# Reading an Interface One Replacement at a Time

## The surface being covered

The target is a bacterial methyltransferase domain-containing protein. The binder is a minibinder of 69 residues that covers two neighboring features of it: a strand running from Thr193 to Tyr199, and a helical stretch from Ile180 to Ser188. Asp159 and Tyr202, both in loops, sit at the margins.

Target sequence: MFLLEPKQSSNPMQPQETAARYDTIAQWWQTQHQDSQYGLRQLERAIQFVDPTHQPKLALEVGCGSSGRFIECLSNRGFQVEGLDISTAMIDLAQQLHPEVTFYRADICEWIPSKSYSLIVAWDSTFHLPLDQQAPVHRKLCAALEDQGILMFTCGGGDQAGEIAGVFQGQDFEYSTLGIDAFLKLLSDCHCTCLHLEYDQYPERHVYVIAKKVGAAIH

Starting binder sequence: RRTGIAATFVPDGPYSDPTVTVEIRDGDRRLVYRLTVRYRPSADLGDPNNITPSQAIELARRNAERRFR

Computed backbone of the complex, before any changes:
Amino acid sequence: MFLLEPKQSSNPMQPQETAARYDTIAQWWQTQHQDSQYGLRQLERAIQFVDPTHQPKLALEVGCGSSGRFIECLSNRGFQVEGLDISTAMIDLAQQLHPEVTFYRADICEWIPSKSYSLIVAWDSTFHLPLDQQAPVHRKLCAALEDQGILMFTCGGGDQAGEIAGVFQGQDFEYSTLGIDAFLKLLSDCHCTCLHLEYDQYPERHVYVIAKKVGAAIH
Amino acid sequence: RRTGIAATFVPDGPYSDPTVTVEIRDGDRRLVYRLTVRYRPSADLGDPNNITPSQAIELARRNAERRFR
């Protein structure tokens, strides 16, 4: 059961603490999501915005977890796929399913991309970041896009910045968001434009966003 | 019961305010309400003539709720 409540005043959960929670449930996560269709409709929509004439198409899944379903979908669509996750247990399981894929065991807050990507996907991953890391990380993802590259990420759909906490599979988790308007401004400041934003689980405030890098600002 | 709320942004280039279209659906199949507005990304707080993306979404949601009643 997934329960959400306003976060009590305390130190924010750091990415390593979130990873420890996910390490605890990694086998369960893989079993529940390996054949799941969750998020694939949204991923297919994002893929439709990617220029099919550019080759090779390089994709990054941020917070790739253990299931490999996005990686499999992207590979089947002709992408060269890379995965990033901070959870060692998630990465180990994902490598077993996809030994041909490059995986980075890293904290996205500290990881420095060395490539530009045609598509970056952060599905149900970056919303666990502390609030003060939301903007720097999303700027980093935008910067890692090639020109006309596509970013898809999920976030909490409030209109203001906020933090919440909840319990999932017997583990405590925390979540944060900049809010819709601040995310859209951040994208614009990074020379990206929002193509699609949807509350895809309404009345839950789960939102996915698709944005495209449209080049440098005009001065 | 379950509704989808989607916003589509149409950029008109660097010199034009974008248009946002908000659609509210009954599940994945049926359009219930659509609102299209032009918005100003660099909004001044308190400008009554300016609507932000979140305000456009909330306006569409409230109008759809009134229609359901």
């Amino acid at each position: 059961m997934f329960l959400l409540e306003p976060k009590q005043s305390s130190n924010p959960m750091q990415p390593q603490e979130t990873a420890a929670r996910y390490d605890t449930i990694a086998q369960w996560w893989q079993t529940q999501h390996q054949d799941s269709q969750y998020g694939l409709r949204q991923l297919e929509r994002a893929i439709q915005f990617v220029d099919p004439t550019h080759q090779p198409k390089l994709a990054l899944e941020v917070g790739c977890g253990s299931s490999g379903r996005f990686i499999e979908c992207l590979s089947n669509r002709g992408f060269q796929v890379e995965g990033l996750d901070i959870s060692t247990a998630m990465i180990d399981l994902a490598q077993q399913l996809h030994p041909e894929v490059t995986f980075y065991r890293a904290d996205i807050c500290e990881w420095i991309p060395s490539k530009s990507y045609s598509l970056i996907v952060a599905w149900d991953s970056t919303f666990h970041l502390p609030l003060d890391q939301q903007a720097p990380v999303h700027r980093k993802l935008c910067a890692a896009l090639e020109d006309q590259g596509i970013l898809m990420f999920t976030c909490g759909g409030g209109d203001q910045a906020g933090e919440i906490a909840g319990v999932f599979q017997g583990q405590d988790f925390e979540y944060s968001t900049l809010g819709i308007d601040a995310f859209l401004k951040l994208l614009s400041d990074c020379h990206c434009t929002c193509l699609h934003l949807e509350y895809d689980q309404y009345p839950e405030r789960h939102v996915y966003v698709i944005a495209k890098k449209v080049g440098a600002a005009i001065h | 019961r379950r509704t989808g709320i989607a916003a589509t942004f149409v950029p008109d280039g660097p010199y034009s305010d974008p248009t946002v279209t908000v659609e509210i659906r009954d599940g994945d199949r049926r359009l219930v309400y659509r609102l299209t507005v032009r918005y100003r990304p660099s909004a001044d707080l308190g400008d009554p003539n300016n609507i932000t993306p979140s305000q456009a979404i909330e306006l569409a949601r409230r109008n759809a709720e009134r229609r359901f009643r």

In the model, the binder's first strand lies beside the target strand. The backbones of binder Ile5 and Ala7 hydrogen-bond with those of target Tyr199 and Leu197, while binder Phe9 reaches target Leu184, Cys194 and Leu197. The start of the binder's first helix, with the loop just before it, faces target Asp181. There Thr52 and Ser54 form hydrogen bonds.

Each variant below carries one replacement and is compared with the reference, the best design so far. A variant predicted to bind better becomes the new reference; otherwise the reference stays. All structures and binding effects here are computed, not measured, and only experiments could confirm them.

## I5R

Ile5 sits in the binder's first strand, and its replacement is arginine. I5R is expected to weaken binding, so the reference stays. Isoleucine rests against the rings of target Tyr199 and Tyr202 while its backbone pairs with Tyr199. The model settles on no reliable placement for the variant, so the new contacts are unknown. A likely reason is that a long, charged side chain is a poor substitute for a greasy one against these two tyrosines.

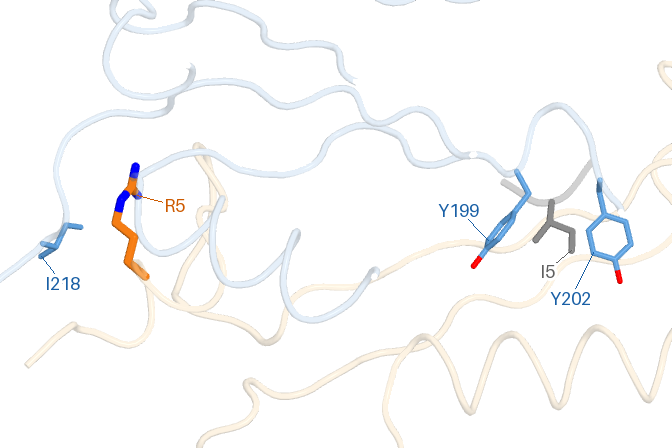
Close-up of I5R laid onto the earlier design's pose, with the old side chain in gray, the new one in orange, and target residues Tyr199, Tyr202 and Ile218 in blue. The close-ups each come from a single predicted structure, whose polar contacts are dashed; only those that persist from model to model count as bonds in the text.

## S54A

Ser54 lies in the first turn of the binder's first helix, and alanine takes its place. S54A leaves the binder a weaker binder, according to the prediction, and is not carried forward. Serine touches target Asp159 and hydrogen-bonds to target Asp181 through both its backbone and its side chain. Alanine has no hydroxyl, so the side-chain bond cannot form, which probably contributes to the loss. The variant's own pose is too uncertain to show what else changes.

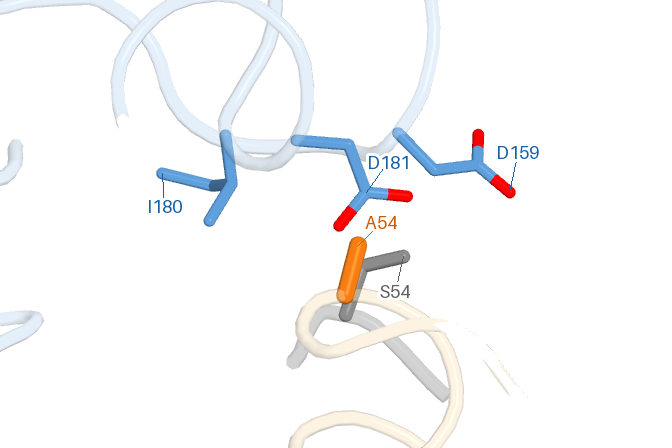
Close-up of S54A with target residues Asp159, Ile180 and Asp181.

## R2H

Arg2 is near the beginning of the binder's first strand, and histidine replaces it. With R2H, the binder may well bind the target just as before, so the reference is kept. Arginine only grazes target Gln201 and Tyr202, and histidine only grazes Tyr202. Presumably a side chain with so little contact has little to lose when it changes.

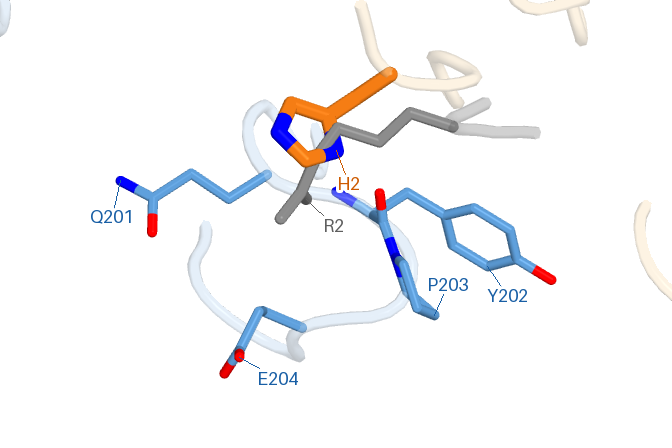
Close-up of R2H with target residues Gln201, Tyr202, Pro203 and Glu204.

## F9W

Phe9 belongs to the binder's first strand, and its replacement is tryptophan, another aromatic residue. Applied to this binder, F9W is predicted to be detrimental to binding the target, and the reference stands. Phenylalanine nestles against target Leu184, Cys194 and Leu197, a greasy patch shared by the helix and the strand. Tryptophan is also greasy and aromatic but larger, so the likely problem is size. With no dependable pose for the variant, that remains an inference.

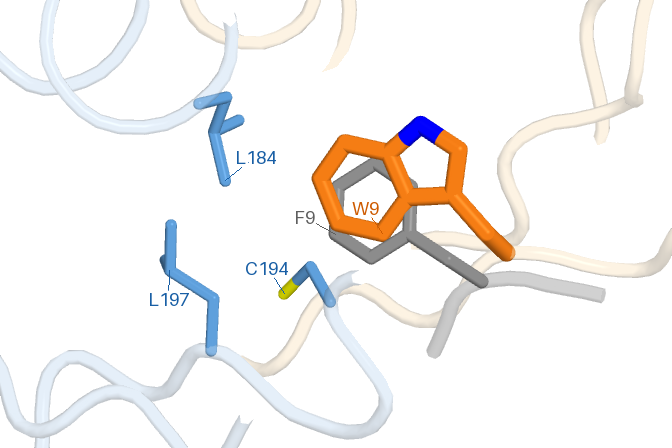
Close-up of F9W with target residues Leu184, Cys194 and Leu197.

## I5F

This variant returns to Ile5, now replaced by phenylalanine. Looking at I5F, the predicted binding verdict is neutral, and the reference does not change. The contacts are the same before and after: the backbone pairs with target Tyr199, and the side chain lies against target Tyr199 and Tyr202. Phenylalanine is bulkier than isoleucine but just as greasy, which probably explains why it is tolerated where arginine is not.

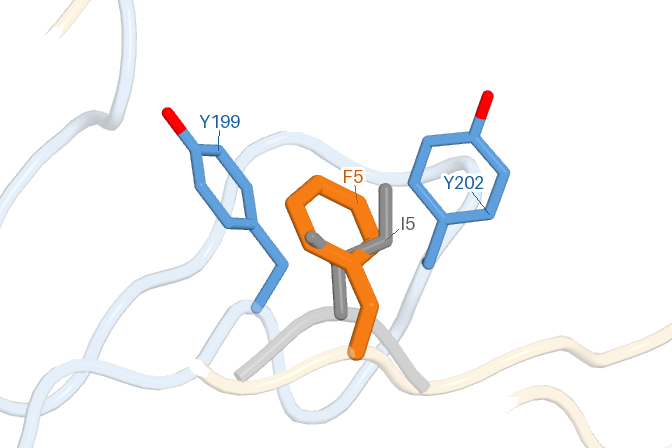
Close-up of I5F with target residues Tyr199 and Tyr202.

## T52I

Thr52 is in the loop leading into the binder's first helix, and isoleucine replaces it. For the T52I variant, the predicted strength of binding shrinks, and the reference is retained. Threonine hydrogen-bonds to target Asp181. Isoleucine cannot do so with its side chain, and the model finds no trustworthy position for it. A bulkier, greasy side chain is probably a poor neighbor for a charged aspartate.

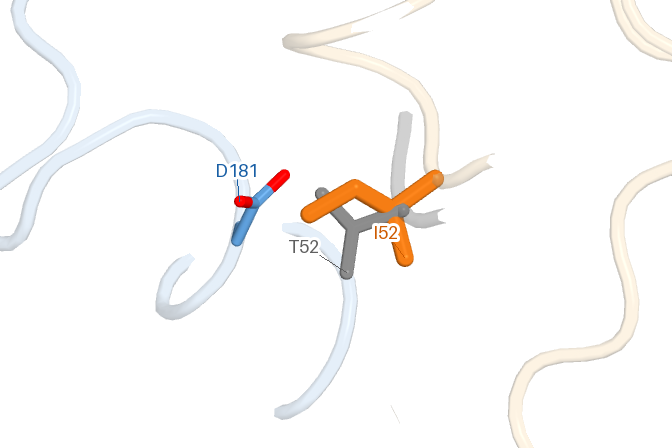
Close-up of T52I with target residue Asp181.

## S54D

Ser54 is changed again, this time to aspartate. S54D is expected to weaken binding, so serine remains in the reference. Serine's contacts are those described earlier: target Asp159 beside it, and hydrogen bonds to target Asp181. Aspartate is polar, as serine is, but it brings a negative charge close to two negatively charged target residues. Repulsion is the likely reason, although the variant's pose is not reliable enough to show it.

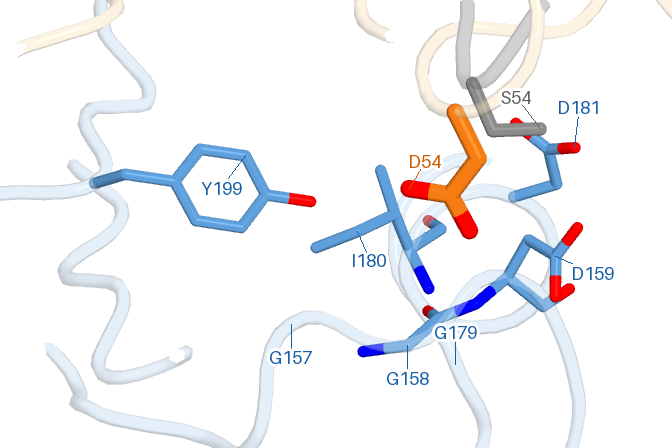
Close-up of S54D laid onto the earlier design's pose, with target residues Gly157, Gly158, Asp159, Gly179, Ile180, Asp181 and Tyr199.

## N63E

Asn63 is farther along the binder's first helix, and glutamate replaces it. N63E leaves the binder a stronger binder, by prediction, and becomes the new reference. Neither asparagine nor glutamate has a lasting contact with the target. The differences lie elsewhere: the binder's Phe9 gains a backbone hydrogen bond with target Leu195, Thr52 loses its bond to target Asp181, and binder Glu58 comes near target Asp159, which has the same charge. This mixture of gains and losses does not explain the improvement.

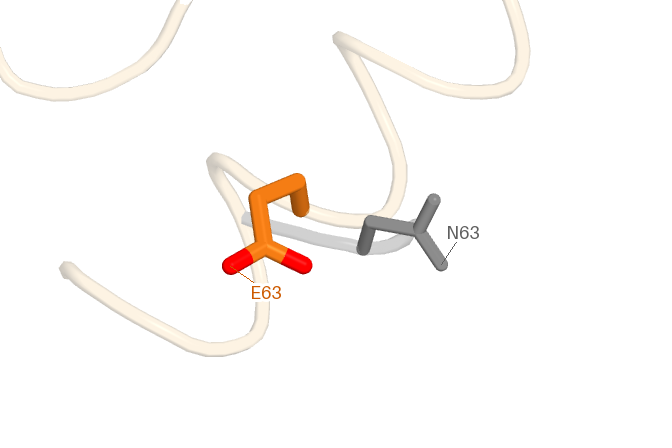
Close-up of N63E, where no target residue is close enough to be drawn.

## D26E

Asp26 is in the binder's second strand, and its replacement is glutamate, which keeps the charge and is slightly longer. With D26E, the binder may well bind the target less avidly, and the reference carrying Glu63 stays. Aspartate has no steady contact with the target, and the variant has no confident placement. The contacts therefore offer no explanation for the decline.

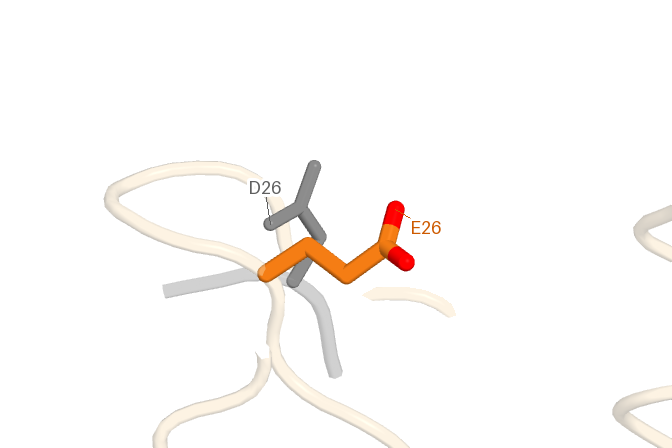
Close-up of D26E, where no target residue is close enough to be drawn.

## F9L

Phe9 is tested once more, with leucine in its place. Applied to this binder, F9L is predicted to be strongly detrimental to binding the target, and phenylalanine is kept. In the current reference, Phe9 lies against target Cys194 and its backbone pairs with target Leu195. Leucine is greasy too, but it is smaller and has no aromatic ring, so it probably fills this patch poorly. Its modelled pose is too unsure to say which contacts survive.

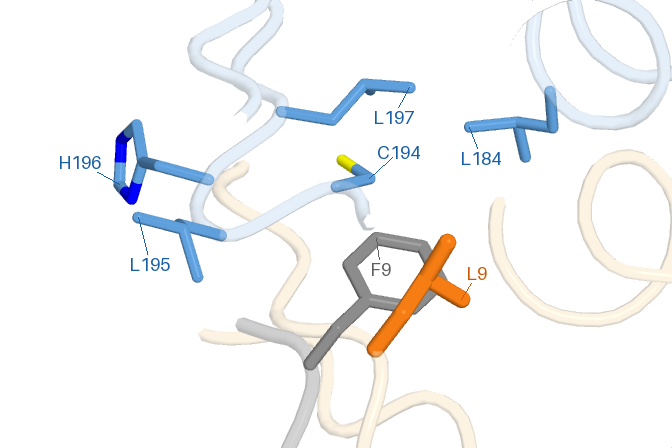
Close-up of F9L with target residues Leu184, Cys194, Leu195, His196 and Leu197.

## G4T

Gly4 lies in the binder's first strand, and threonine replaces it. Looking at G4T, the predicted binding verdict is favorable, and the variant becomes the new reference. Glycine has no side chain and only brushes target Tyr199; threonine lightly touches target Glu198 and Tyr199. Elsewhere, binder Tyr39 now meets target Leu184, Lys185 and Ser188, while Phe9 gives up its backbone bond with target Leu195 and Glu58 no longer sits near target Asp159. The added side chain may help a little, but the contacts do not show which change matters.

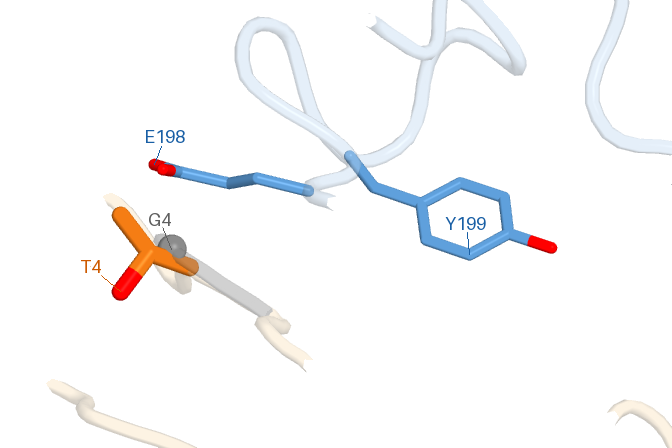
Close-up of G4T with target residues Glu198 and Tyr199.

## S42D

Ser42 is in a binder loop, and aspartate replaces it. For the S42D variant, the predicted strength of binding shrinks, and the reference stays with serine. Serine has no steady contact here, whereas aspartate lightly touches target Lys185. Opposite charges should attract, so this touch does not explain the result. Meanwhile binder Arg2 gains a hydrogen bond to the backbone of target Asp200, and Tyr39 loses its contacts with target Leu184, Lys185 and Ser188. Losing those contacts could contribute, but nothing here isolates it.

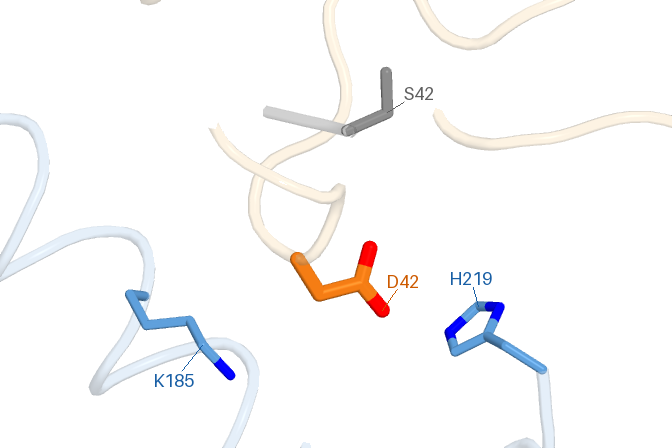
Close-up of S42D, with the old binder laid onto the new pose and target residues Lys185 and His219.

## P18M

Pro18 is in the binder's second strand, and methionine replaces it. P18M is expected to improve binding by a large margin, and it becomes the new reference. Neither side chain has a steady contact with the target. Elsewhere, binder Phe9 packs against target Leu195 and pairs with its backbone, and the backbone of binder Ser42 hydrogen-bonds to target Lys185. Tyr39 loses the same three contacts that it loses in S42D, so that loss alone does not doom a variant. The new contacts may help, but they do not clearly account for so large a gain.

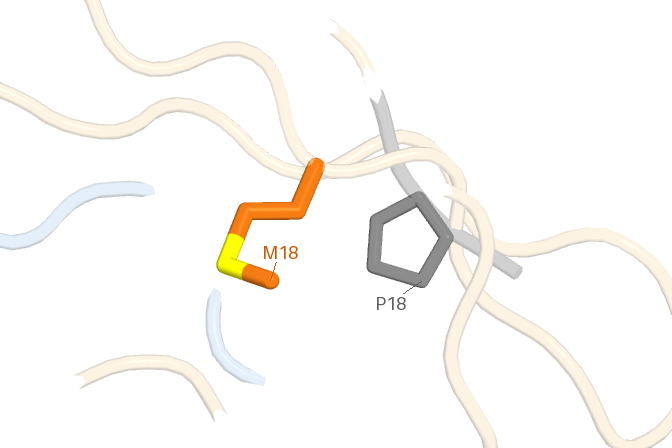
Close-up of P18M, with the old binder laid onto the new pose and no target residue close enough to be drawn.

## A6S

Ala6 is in the binder's first strand, and serine replaces it. A6S leaves the binder an equally good binder, the model predicts, so the reference is unchanged. Both side chains rest against target Glu198. Serine is only slightly larger than alanine, and its added polarity brings no new contact, which fits the neutral result.

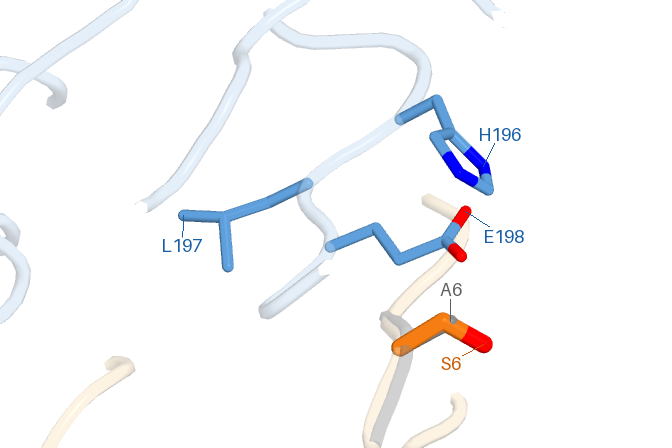
Close-up of A6S with target residues His196, Leu197 and Glu198.

## T52A

Thr52 is revisited, with alanine as the replacement. With T52A, the binder may well bind the target just as before, and threonine stays in the reference. Threonine here both touches target Asp181 and hydrogen-bonds to it; alanine barely reaches it. Binder Phe9 also gains contact with target Leu197, which might offset the loss. Since a small side chain is tolerated without the hydrogen bond, isoleucine's bulk is the likelier cause of its poorer result, though the two were tested in different references.

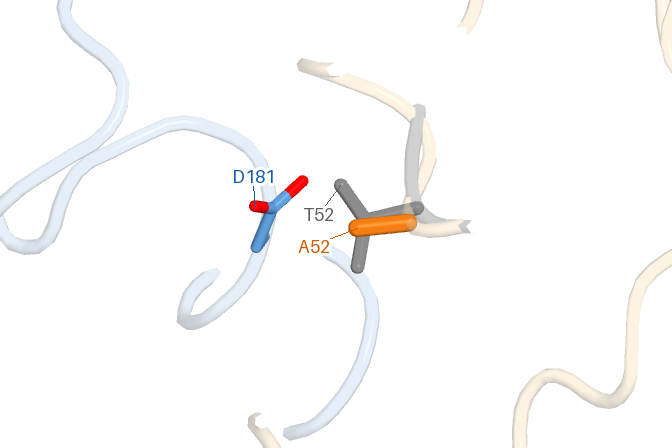
Close-up of T52A with target residue Asp181.

## E65L

Glu65 is toward the end of the binder's first helix, and leucine replaces it. Applied to this binder, E65L is predicted to be neutral for binding the target, and the reference is kept. Glutamate only skims target Tyr202, and leucine has no steady contact at all. Binder Phe9 again gains contact with target Leu197. So slight a touch probably contributes little, whether the side chain is charged or greasy.

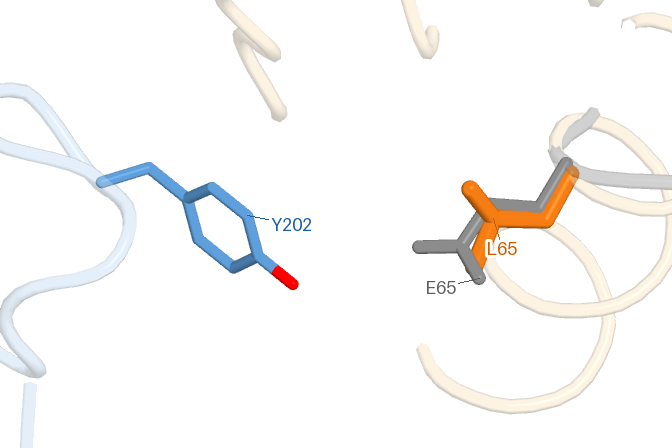
Close-up of E65L with target residue Tyr202.

## E65D

Glu65 is now replaced by aspartate, which is shorter but equally charged. Looking at E65D, the predicted binding verdict is neutral, so glutamate remains. Aspartate loses the faint touch on target Tyr202. Around it, binder Arg61 comes to rest on Tyr202 and Phe9 on target Leu197, while binder Pro11 leaves target Thr193. These small shifts may roughly cancel.

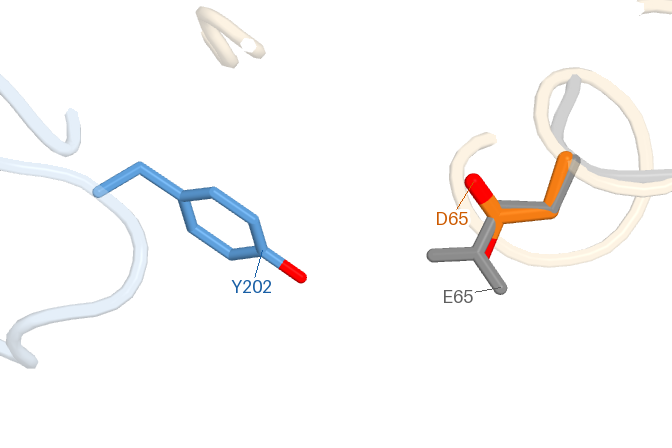
Close-up of E65D with target residue Tyr202.

## The resulting design

The best design overall carries N63E, G4T and P18M, and is predicted to bind far better than the starting binder.

Final binder sequence: RRTTIAATFVPDGPYSDMTVTVEIRDGDRRLVYRLTVRYRPSADLGDPNNITPSQAIELARREAERRFR

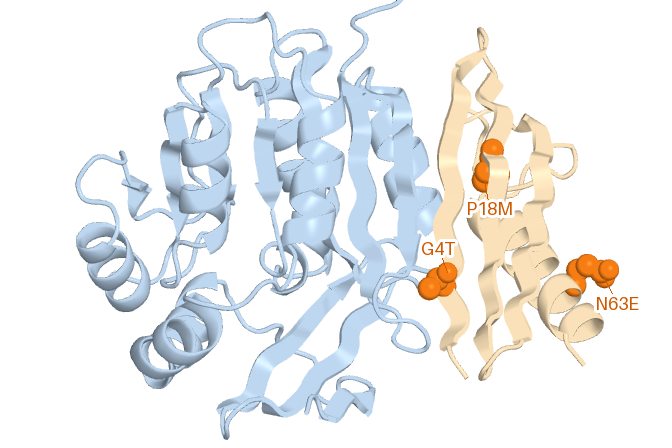
The whole final complex, with the target in pale blue, the binder in pale orange, and the side chains that differ from the start as orange spheres.

## What this target wants from a binder

The predictions favor a strand that pairs with the target's edge from Thr193 to Tyr199, plus a helix start that meets Asp181. On the strand, position 5 calls for a greasy side chain against target Tyr199 and Tyr202: isoleucine and phenylalanine are predicted to serve equally, while arginine does not. Position 9 is more demanding. Of the residues tried, only phenylalanine suits the patch around target Leu184, Cys194 and Leu195; tryptophan is probably too large and leucine too small. Position 6 accepts a small residue, either alanine or serine, beside target Glu198.

At the helix start, position 54 favors serine, which is small and able to hydrogen-bond to target Asp181. Alanine lacks the hydroxyl, and aspartate adds an unwelcome negative charge. Position 52 tolerates threonine or alanine, but bulky isoleucine is best avoided. Binder Ala7, Leu45, Pro53 and Ile57 also touch the target in the final model, but no replacement tests them.

The edges are more forgiving. Histidine at position 2, and leucine or aspartate at position 65, change little. In the loop, aspartate at position 42 is disfavored despite its closeness to target Lys185, so an apparent charge match is no guarantee.

Finally, the predicted gains come from threonine at position 4, which touches the target only lightly, and from glutamate at 63 and methionine at 18, which have no steady contact with it. Each gain was seen in a particular reference, and its cause remains unclear. The predictions favor keeping the central contacts intact while exploring positions around them, with care: D26E also lies away from the target, and it is predicted to weaken binding.